Q: What surface does the binder cover? The target is a DnaA-like protein from Rhodobacterales, possibly just one domain of it.

Target: MPQQLSFDLPVRPSLAAGDYVVSEANEAAYVMVCEQAWPVGKMALIGAPGAGKTHLARVWQAQMGGHIWQAGGLDAGGGLPPDGANLVIEDMERLPRSAEEYVFHVHNHILNTGGQLLVTSDRGPGDWAIRLPDLASRMQAMPAVSIGDPDEWLMTAVLAKLFADRQLVPTPDVIPFLVSKLPRSLAIAADVVAQMDAAALAHRRPLNRPLARQVLDNRAVHG

Starting minibinder: MSKREEFREIFEDFQKKFDEFMEKQEEFEKLEWTEETRKEYEEVFNKFYEALQEFAEKYRKIFRR

A model of the two together, with the target as the first chain:
Amino acid sequence: MPQQLSFDLPVRPSLAAGDYVVSEANEAAYVMVCEQAWPVGKMALIGAPGAGKTHLARVWQAQMGGHIWQAGGLDAGGGLPPDGANLVIEDMERLPRSAEEYVFHVHNHILNTGGQLLVTSDRGPGDWAIRLPDLASRMQAMPAVSIGDPDEWLMTAVLAKLFADRQLVPTPDVIPFLVSKLPRSLAIAADVVAQMDAAALAHRRPLNRPLARQVLDNRAVHG
Amino acid sequence: MSKREEFREIFEDFQKKFDEFMEKQEEFEKLEWTEETRKEYEEVFNKFYEALQEFAEKYRKIFRR
């Protein structure tokens, strides 16, 4: 039989499909941080620089009261916050080794007196290089909410959604390959899926790793 | 149940399904791409897509009221 003759009634995947997933995640971060009580009294807000962490932290601080500290400006000395105080510590990845015991005591004081502690960082607590074991344990146990740029699981989920929204099923190695090669941009992910769709249809090719590589190579030449 | 507890439940459920999908991805990467393996993988892929849609819908119910 001849190959599929396309009349090119386009599958019109929403170019905002990735934006829905990102928008849902950012809205969840807002609600998790700002619209509910925290059972353990602490929360980490994780996201790339410019993702909106400081904005959300300031919204929370305006609602709750308290202070915002910069982790990089802390040292071994300092008083404890008032009983019941809420606190934001920004950019925990920049916490000096010399401030770790102080922050451990502040953490315990905030929680023991009924306050809440919000911290922000561009990476998870395991990557903050904390040397004091007691502080490291407390930070790694902290519930975390992500905002902004997608991580690997979100890129995987979005790529799967982008293909499935077009009623396409790529070979099993395509999505892992794309996750490993693409910048962490949902807009680029959407473009690549659309380009693979168009190329596969035009040339009657399977949605496989060779096609994905060709699409990426073409983008590197033209972009 | 608080919104945070509800979110944690739906996220943990989705995380489990995501991990299962990743394991299947690795398994199917090693298989010869035949008509039978294609159909089996399509079921796995579509099941994950359904899990993602379910997560998104449950998320909206929690956070949009």
């Amino acid at each position: 039989m001849p190959q599929q003759l396309s009349f090119d009634l386009p599958v019109r995947p929403s170019l905002a499909a990735g934006d829905y997933v990102v928008s849902e995640a950012n809205e969840a971060a807002y609600v998790m941080v700002c619209e509910q009580a925290w059972p353990v009294g602490k929360m980490a807000l994780i996201g790339a620089p410019g993702a909106g962490k400081t904005h959300l932290a300031r919204v929370w601080q305006a609602q709750m009261g308290g202070h915002i500290w910069q982790a990089g400006g802390l040292d071994a000395g300092g008083g404890l916050p008032p009983d019941g105080a809420n606190l934001v510590i920004e950019d925990m990845e920049r916490l000096p080794r010399s401030a770790e015991e102080y922050v451990f005591h502040v953490h315990n004081h905030i929680l023991n007196t009924g306050g809440q502690l919000l911290v922000t960082s561009d990476r998870g607590p395991g990557d903050w290089a904390i040397r004091l074991p007691d502080l490291a344990s407390r930070m790694q146990a902290m519930p975390a909410v992500s905002i902004g740029d997608p991580d690997e699981w979100l890129m995987t989920a979005v790529l799967a959604k982008l293909f499935a929204d077009r009623q396409l099923v790529p070979t099993p190695d395509v999505i892992p390959f794309l996750v490993s090669k693409l910048p962490r941009s949902l807009a680029i992910a959407a473009d690549v899926v659309a380009q693979m769709d168009a190329a596969a249809l035009a040339h009657r090719r399977p949605l496989n790793r060779p096609l994905a590589r060709q699409v990426l190579d073409n983008r590197a030449v033209h972009g | 149940m608080s919104k945070r507890e509800e979110f944690r439940e739906i996220f943990e459920d989705f995380q489990k399904k995501f991990d299962e999908f990743m394991e299947k991805q690795e398994e199917f990467e090693k298989l010869e791409w035949t008509e039978e393996t294609r159909k089996e993988y399509e079921e796995v892929f579509n099941k994950f897509y359904e899990a993602l849609q379910e997560f998104a819908e449950k998320y909206r119910k929690i956070f949009r009221r």

A: The binder's two helices lie over a largely nonpolar stretch of the target, running from the helix bearing W153, A160 and A164 into the loop from V169 to P172. The charged K161, D165 and D173 border it. All structures and outcomes here are computed, not measured.

Q: What does F21V do in the binder's first helix?

A: It is expected to hurt badly. F21 only grazes the target's T156, yet with valine no reliable bound arrangement emerges. The ring may support the binder's own fold.

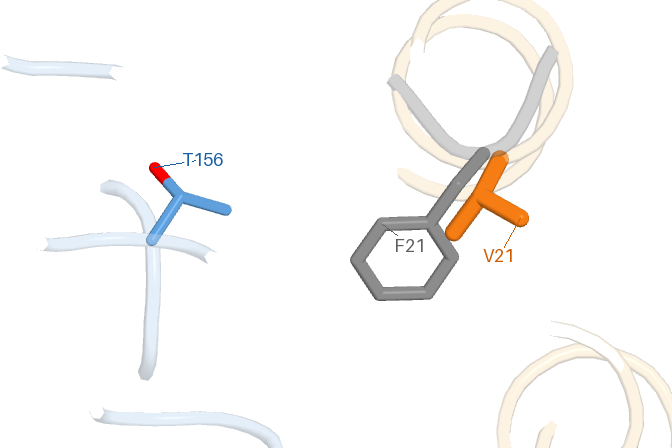
F21V near the target's T156, with the old side chain gray, the new one orange and target residues blue. These views use one predicted model apiece and draw its polar contacts as dashes; some don't hold up in repeat predictions, and the text doesn't count them.

Q: And F63L, near the end of the second helix?

A: That is a predicted gain. The phenylalanine has no lasting contact with the target, whereas leucine rests against the target's Y30 and the binder repositions. A smaller, flexible hydrophobic group may fit there more easily. This becomes the best design so far.

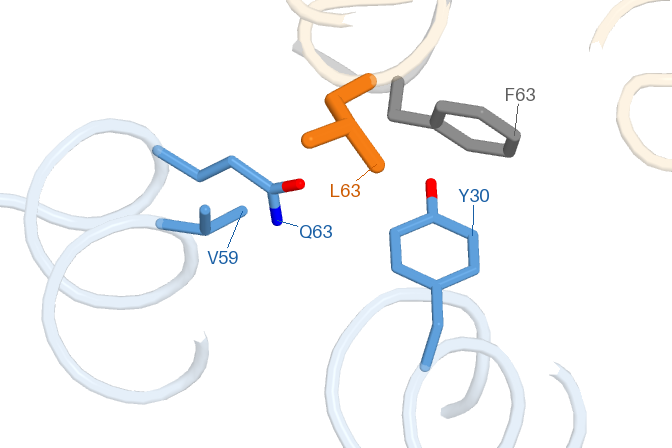
F63L with the target's Y30, V59 and Q63.

Q: How does F11Y compare with that design?

A: Predicted binding is about the same. In this first-helix position, tyrosine reaches the target's W153 where phenylalanine makes no persistent contact. The binder's R8 also gains a salt bridge to E27, and its Q15 a hydrogen bond to W153, but the edit is not kept.

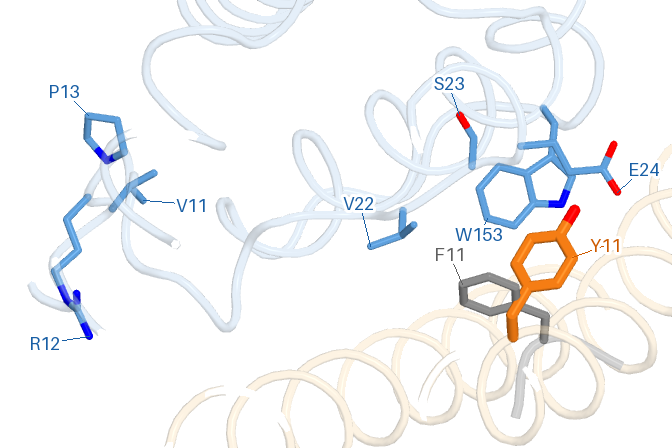
F11Y with the target's V22, S23, E24 and W153.

Q: What about R60K in the second helix?

A: No real change in affinity is expected. Arginine only brushes the target's Q3 and S6, so little is lost when lysine lets go. The binder's Q15 again bonds to W153, and R60 stays.

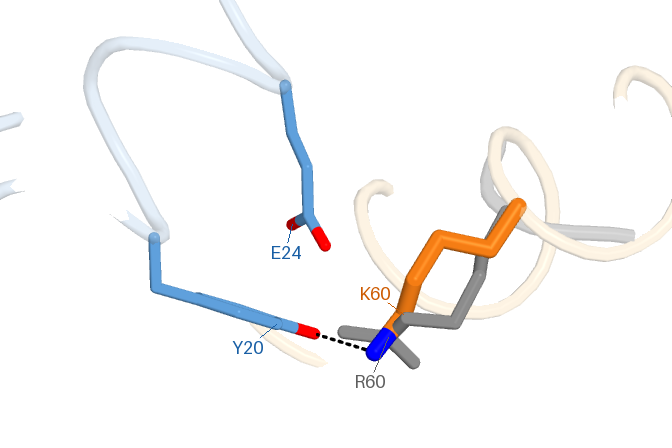
R60K with the target's Y20 and E24.

Q: What happens with F45Y, also in the second helix?

A: It is predicted to impair binding severely. F45 nestles among the target's A160, A164, V169 and P170. Tyrosine keeps these contacts, adds I175 and hydrogen-bonds to the A160 backbone, but the binder moves. Accommodating a hydroxyl in this nonpolar pocket probably costs more than the bond returns.

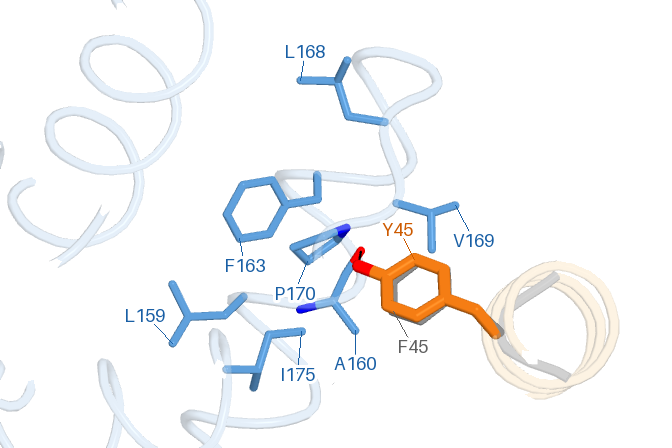
F45Y with the target's A160, V169, P170 and I175.

Q: And K3Y+Y49R, one edit in each helix?

A: The pair gives a large predicted loss. K3 forms a salt bridge with the target's E35, while Y49 lies against A164 and hydrogen-bonds to D165. The variant has no dependable docking position, and either edit could be responsible.

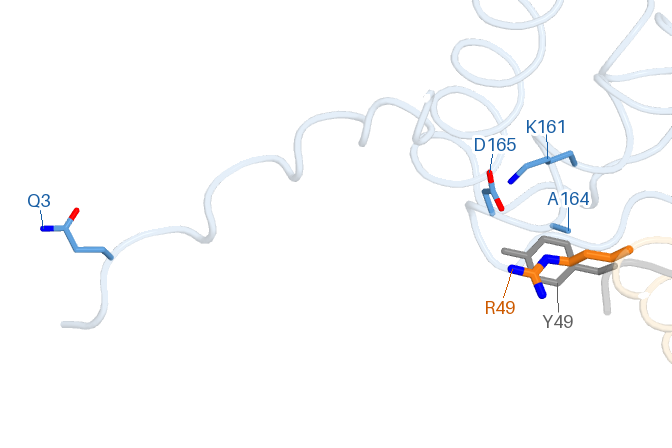
Y49R with the target's K161, A164 and D165.

Q: How does F45V fare?

A: It is expected to reduce affinity sharply. The ring's contacts with the target's A160, A164, V169 and P170 give way to an uncertain placement of the whole binder. Valine is presumably too short to fill the pocket.

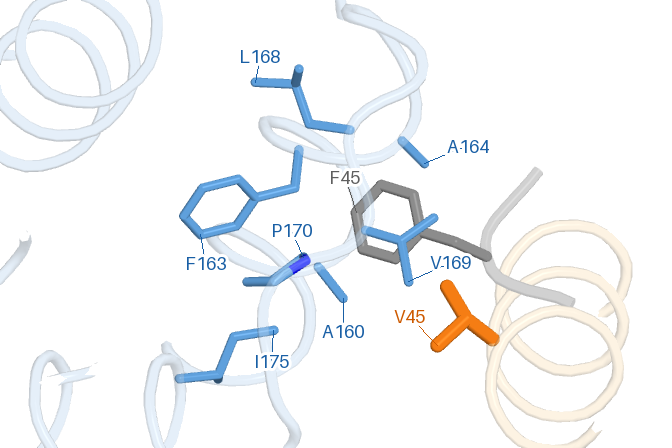
F45V with the target's A160, A164, V169 and P170.

Q: What about E42Y, a helical turn away?

A: This one is expected to hurt. Both side chains touch the target's V169, so the ring finds no new partner, and the binder settles differently. Its bulk may disturb the fit against the loop.

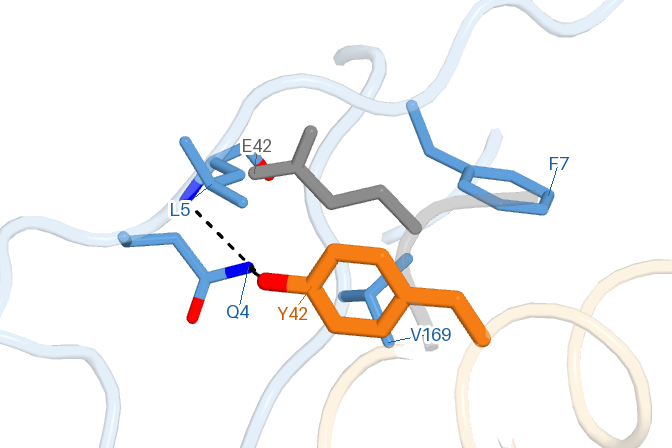
E42Y with the target's V169.

Q: What comes of R4Y+F11V in the first helix?

A: Together they are predicted to impair binding greatly. R4 skims the target's E27, and tyrosine only skims E27, V31 and E35. Neither residue at position 11 holds a contact. The binder moves and its Q15 bonds to W153, but these contacts do not show which edit is costly.

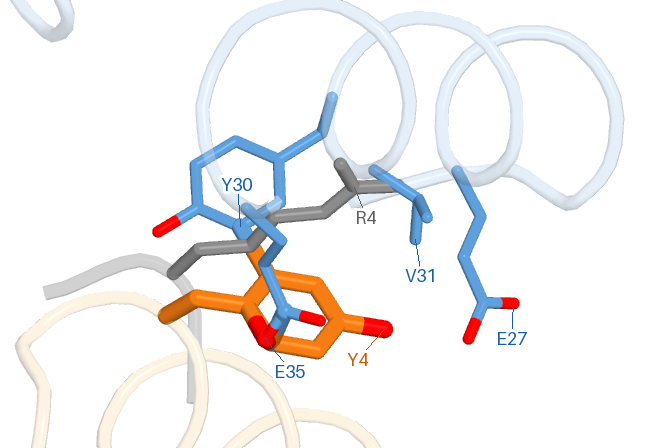
R4Y with the target's E27, V31 and E35.

Q: And A56I in the second helix?

A: It is expected to enhance affinity. Alanine makes no sustained contact, while isoleucine reaches the target's K161. The carbon stem of a lysine offers a nonpolar surface, which the larger side chain plausibly covers. The best design so far now carries F63L+A56I.

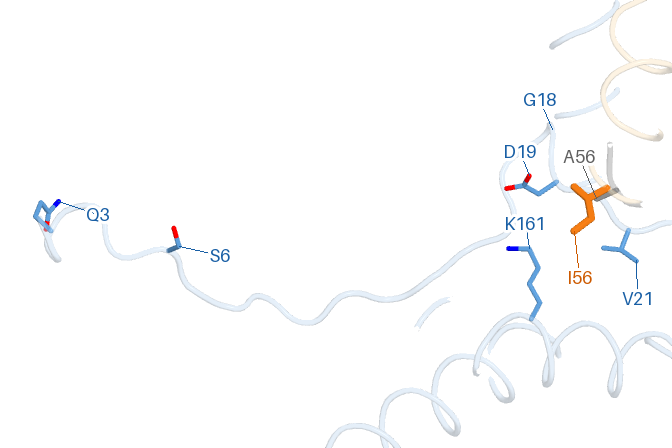
A56I with the target's V21 and K161.

Q: What does F11A do to that design?

A: It is predicted to be neutral. Here F11 lies against the target's V22 and S23, and alanine gives up both contacts, suggesting that they contribute little. F11 is retained.

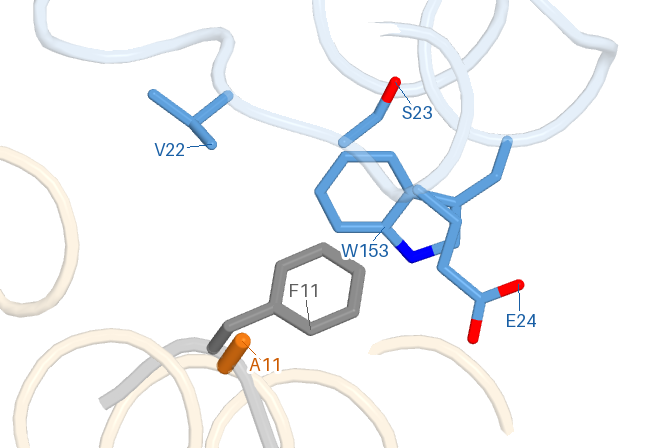
F11A with the target's V22, S23 and W153.

Q: And F7L, a turn earlier?

A: Expected affinity hardly moves. Leucine meets the target's Y30 just as phenylalanine does, so either hydrophobic group seems adequate. The design keeps F7.

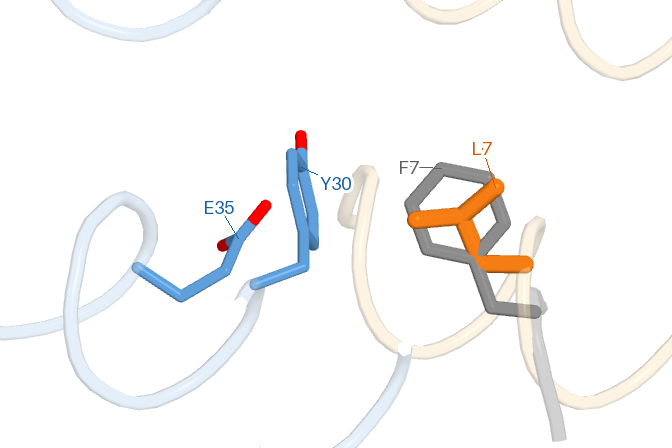
F7L with the target's Y30 and E35.

Q: What about F45W?

A: A large loss is predicted. Tryptophan retains the target's A160, A164, V169, P170 and I175 and adds F163, so the contacts alone do not explain it. Since valine and tyrosine also fare poorly, the pocket appears closely matched to phenylalanine's size and nonpolar character.

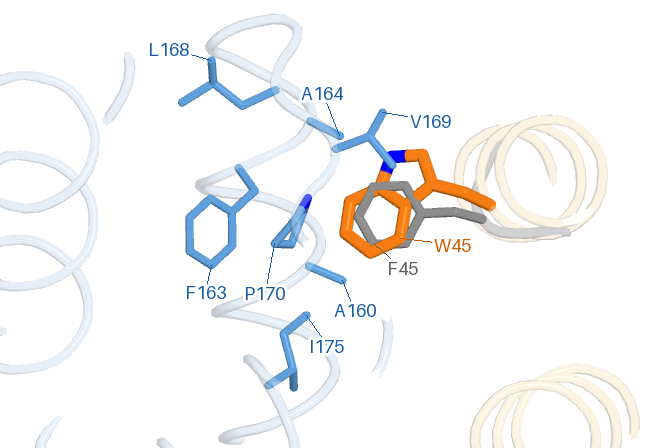
F45W with the target's A160, F163, V169 and I175.

Q: How does E29Y+R60V turn out?

A: It is expected to hurt considerably. E29, in the first helix, touches the target's P172 and D173, but tyrosine keeps only D173. Valine drops R60's faint contacts with G18 and D19, and the binder's Q53 gains a hydrogen bond to K161. Losing P172 may matter, though the two edits cannot be separated.

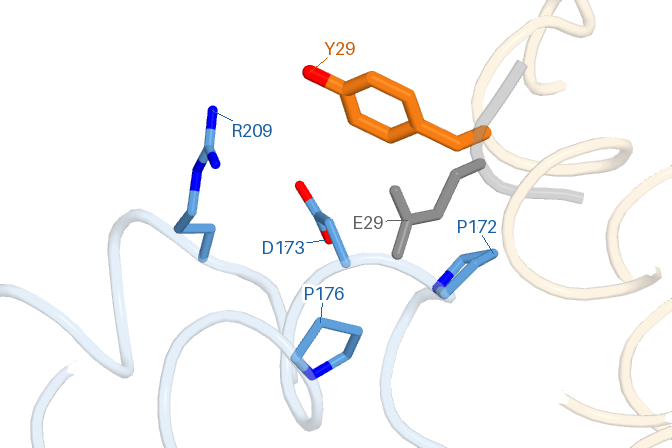
E29Y with the target's P172 and D173.

Q: What does R8K do in the first helix?

A: It leaves predicted binding essentially unchanged and is not adopted. Lysine keeps the charge but loses arginine's salt bridge to the target's E27. The binder's L63 also parts from the target's V59.

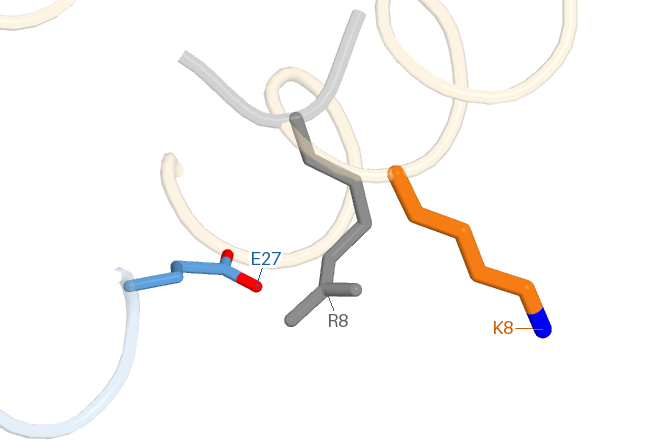
R8K with the target's E27.

Q: And R8N, which removes the charge?

A: Again, no appreciable change is expected. The same two contacts disappear, so the salt bridge looks dispensable, perhaps because water competes for the charges. R8 remains.

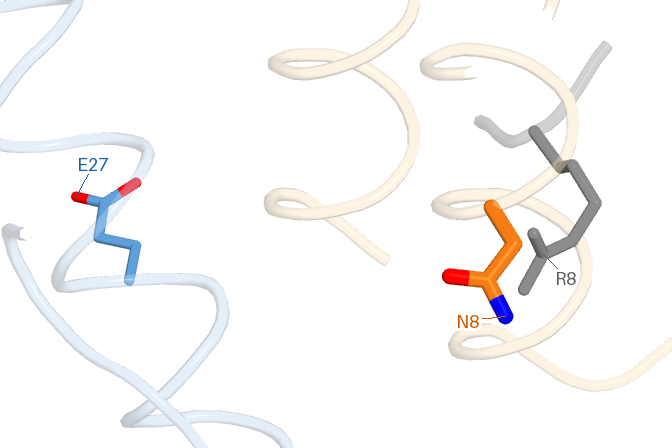
R8N with the target's E27.

Q: What about Y41W+Y59Q, both in the second helix?

A: The pair is predicted to improve binding. Y41 touches the target's V169 and P172; tryptophan keeps P172 and hydrogen-bonds to the P170 backbone. Glutamine preserves Y59's contact with the target's V22 and adds a hydrogen bond to its backbone. Elsewhere, the binder's K3, F7 and Q25 pick up V31, V22 and P176 respectively, while L63 leaves the target's V59.

Loops often expose backbone groups, so the new bonds are a plausible cause, although neither edit can be credited alone. Both join the best design so far.

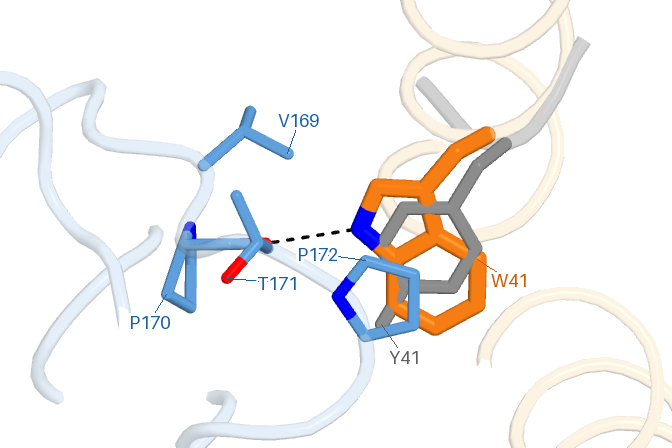
Y41W with the target's V169, P170 and P172.

Q: And L63Y?

A: Predicted affinity stays about level, so leucine is kept. L63 sits against the target's Y30 and C34, with a backbone hydrogen bond to the target's Q63. Tyrosine instead touches Y30, V31 and E35 and bonds to E27. The binder's K3 gains a salt bridge to E35, and its Q59 reaches Y20 and V21, but K3 and F7 lose V31 and F55 loses W153. These exchanges may cancel out.

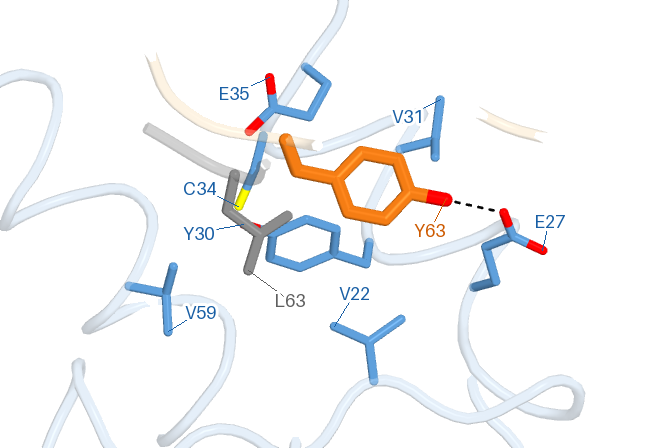
L63Y with the target's E27, Y30, V31 and C34.

Q: Which design is best overall?

A: The one carrying Y41W+A56I+Y59Q+F63L. It is predicted to bind far better than the start, with a confidently modelled interface.

Final minibinder: MSKREEFREIFEDFQKKFDEFMEKQEEFEKLEWTEETRKEWEEVFNKFYEALQEFIEKQRKILRR

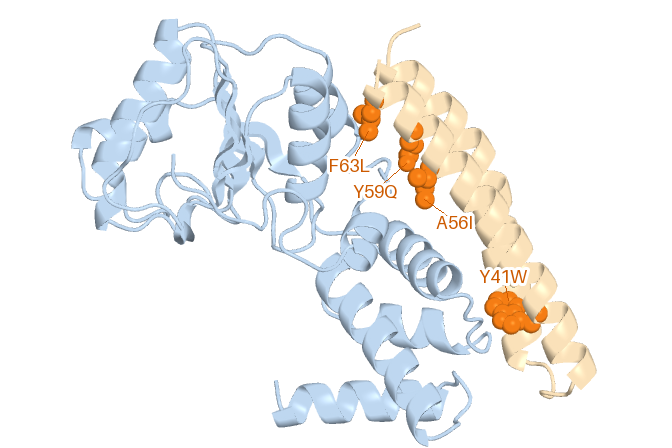
The final complex, with the target pale blue, the binder pale orange and the changed side chains as orange spheres.

Q: What does this target want from a binder?

A: The predictions favor phenylalanine at binder position 45, in the pocket formed by the target's A160, A164, V169 and P170. Around it, the binder's F14, F18 and F55 cover W153, F28 and W33 meet P172, and Y49 bonds to D165, though none of these is tested alone.

They also favor isoleucine at 56 against the target's V21 and K161, and leucine or tyrosine at 63 beside Y30. Tryptophan at 41 and glutamine at 59 are favored as a pair, each hydrogen-bonding to the backbone of a target loop. Binder positions 7, 8, 11 and 60 tolerate the single edits tried.

The predictions argue against a smaller, larger or more polar side chain at 45, valine at 21, tyrosine at 42, and the combinations K3Y+Y49R, R4Y+F11V and E29Y+R60V. Extra contacts alone do not guarantee a predicted gain.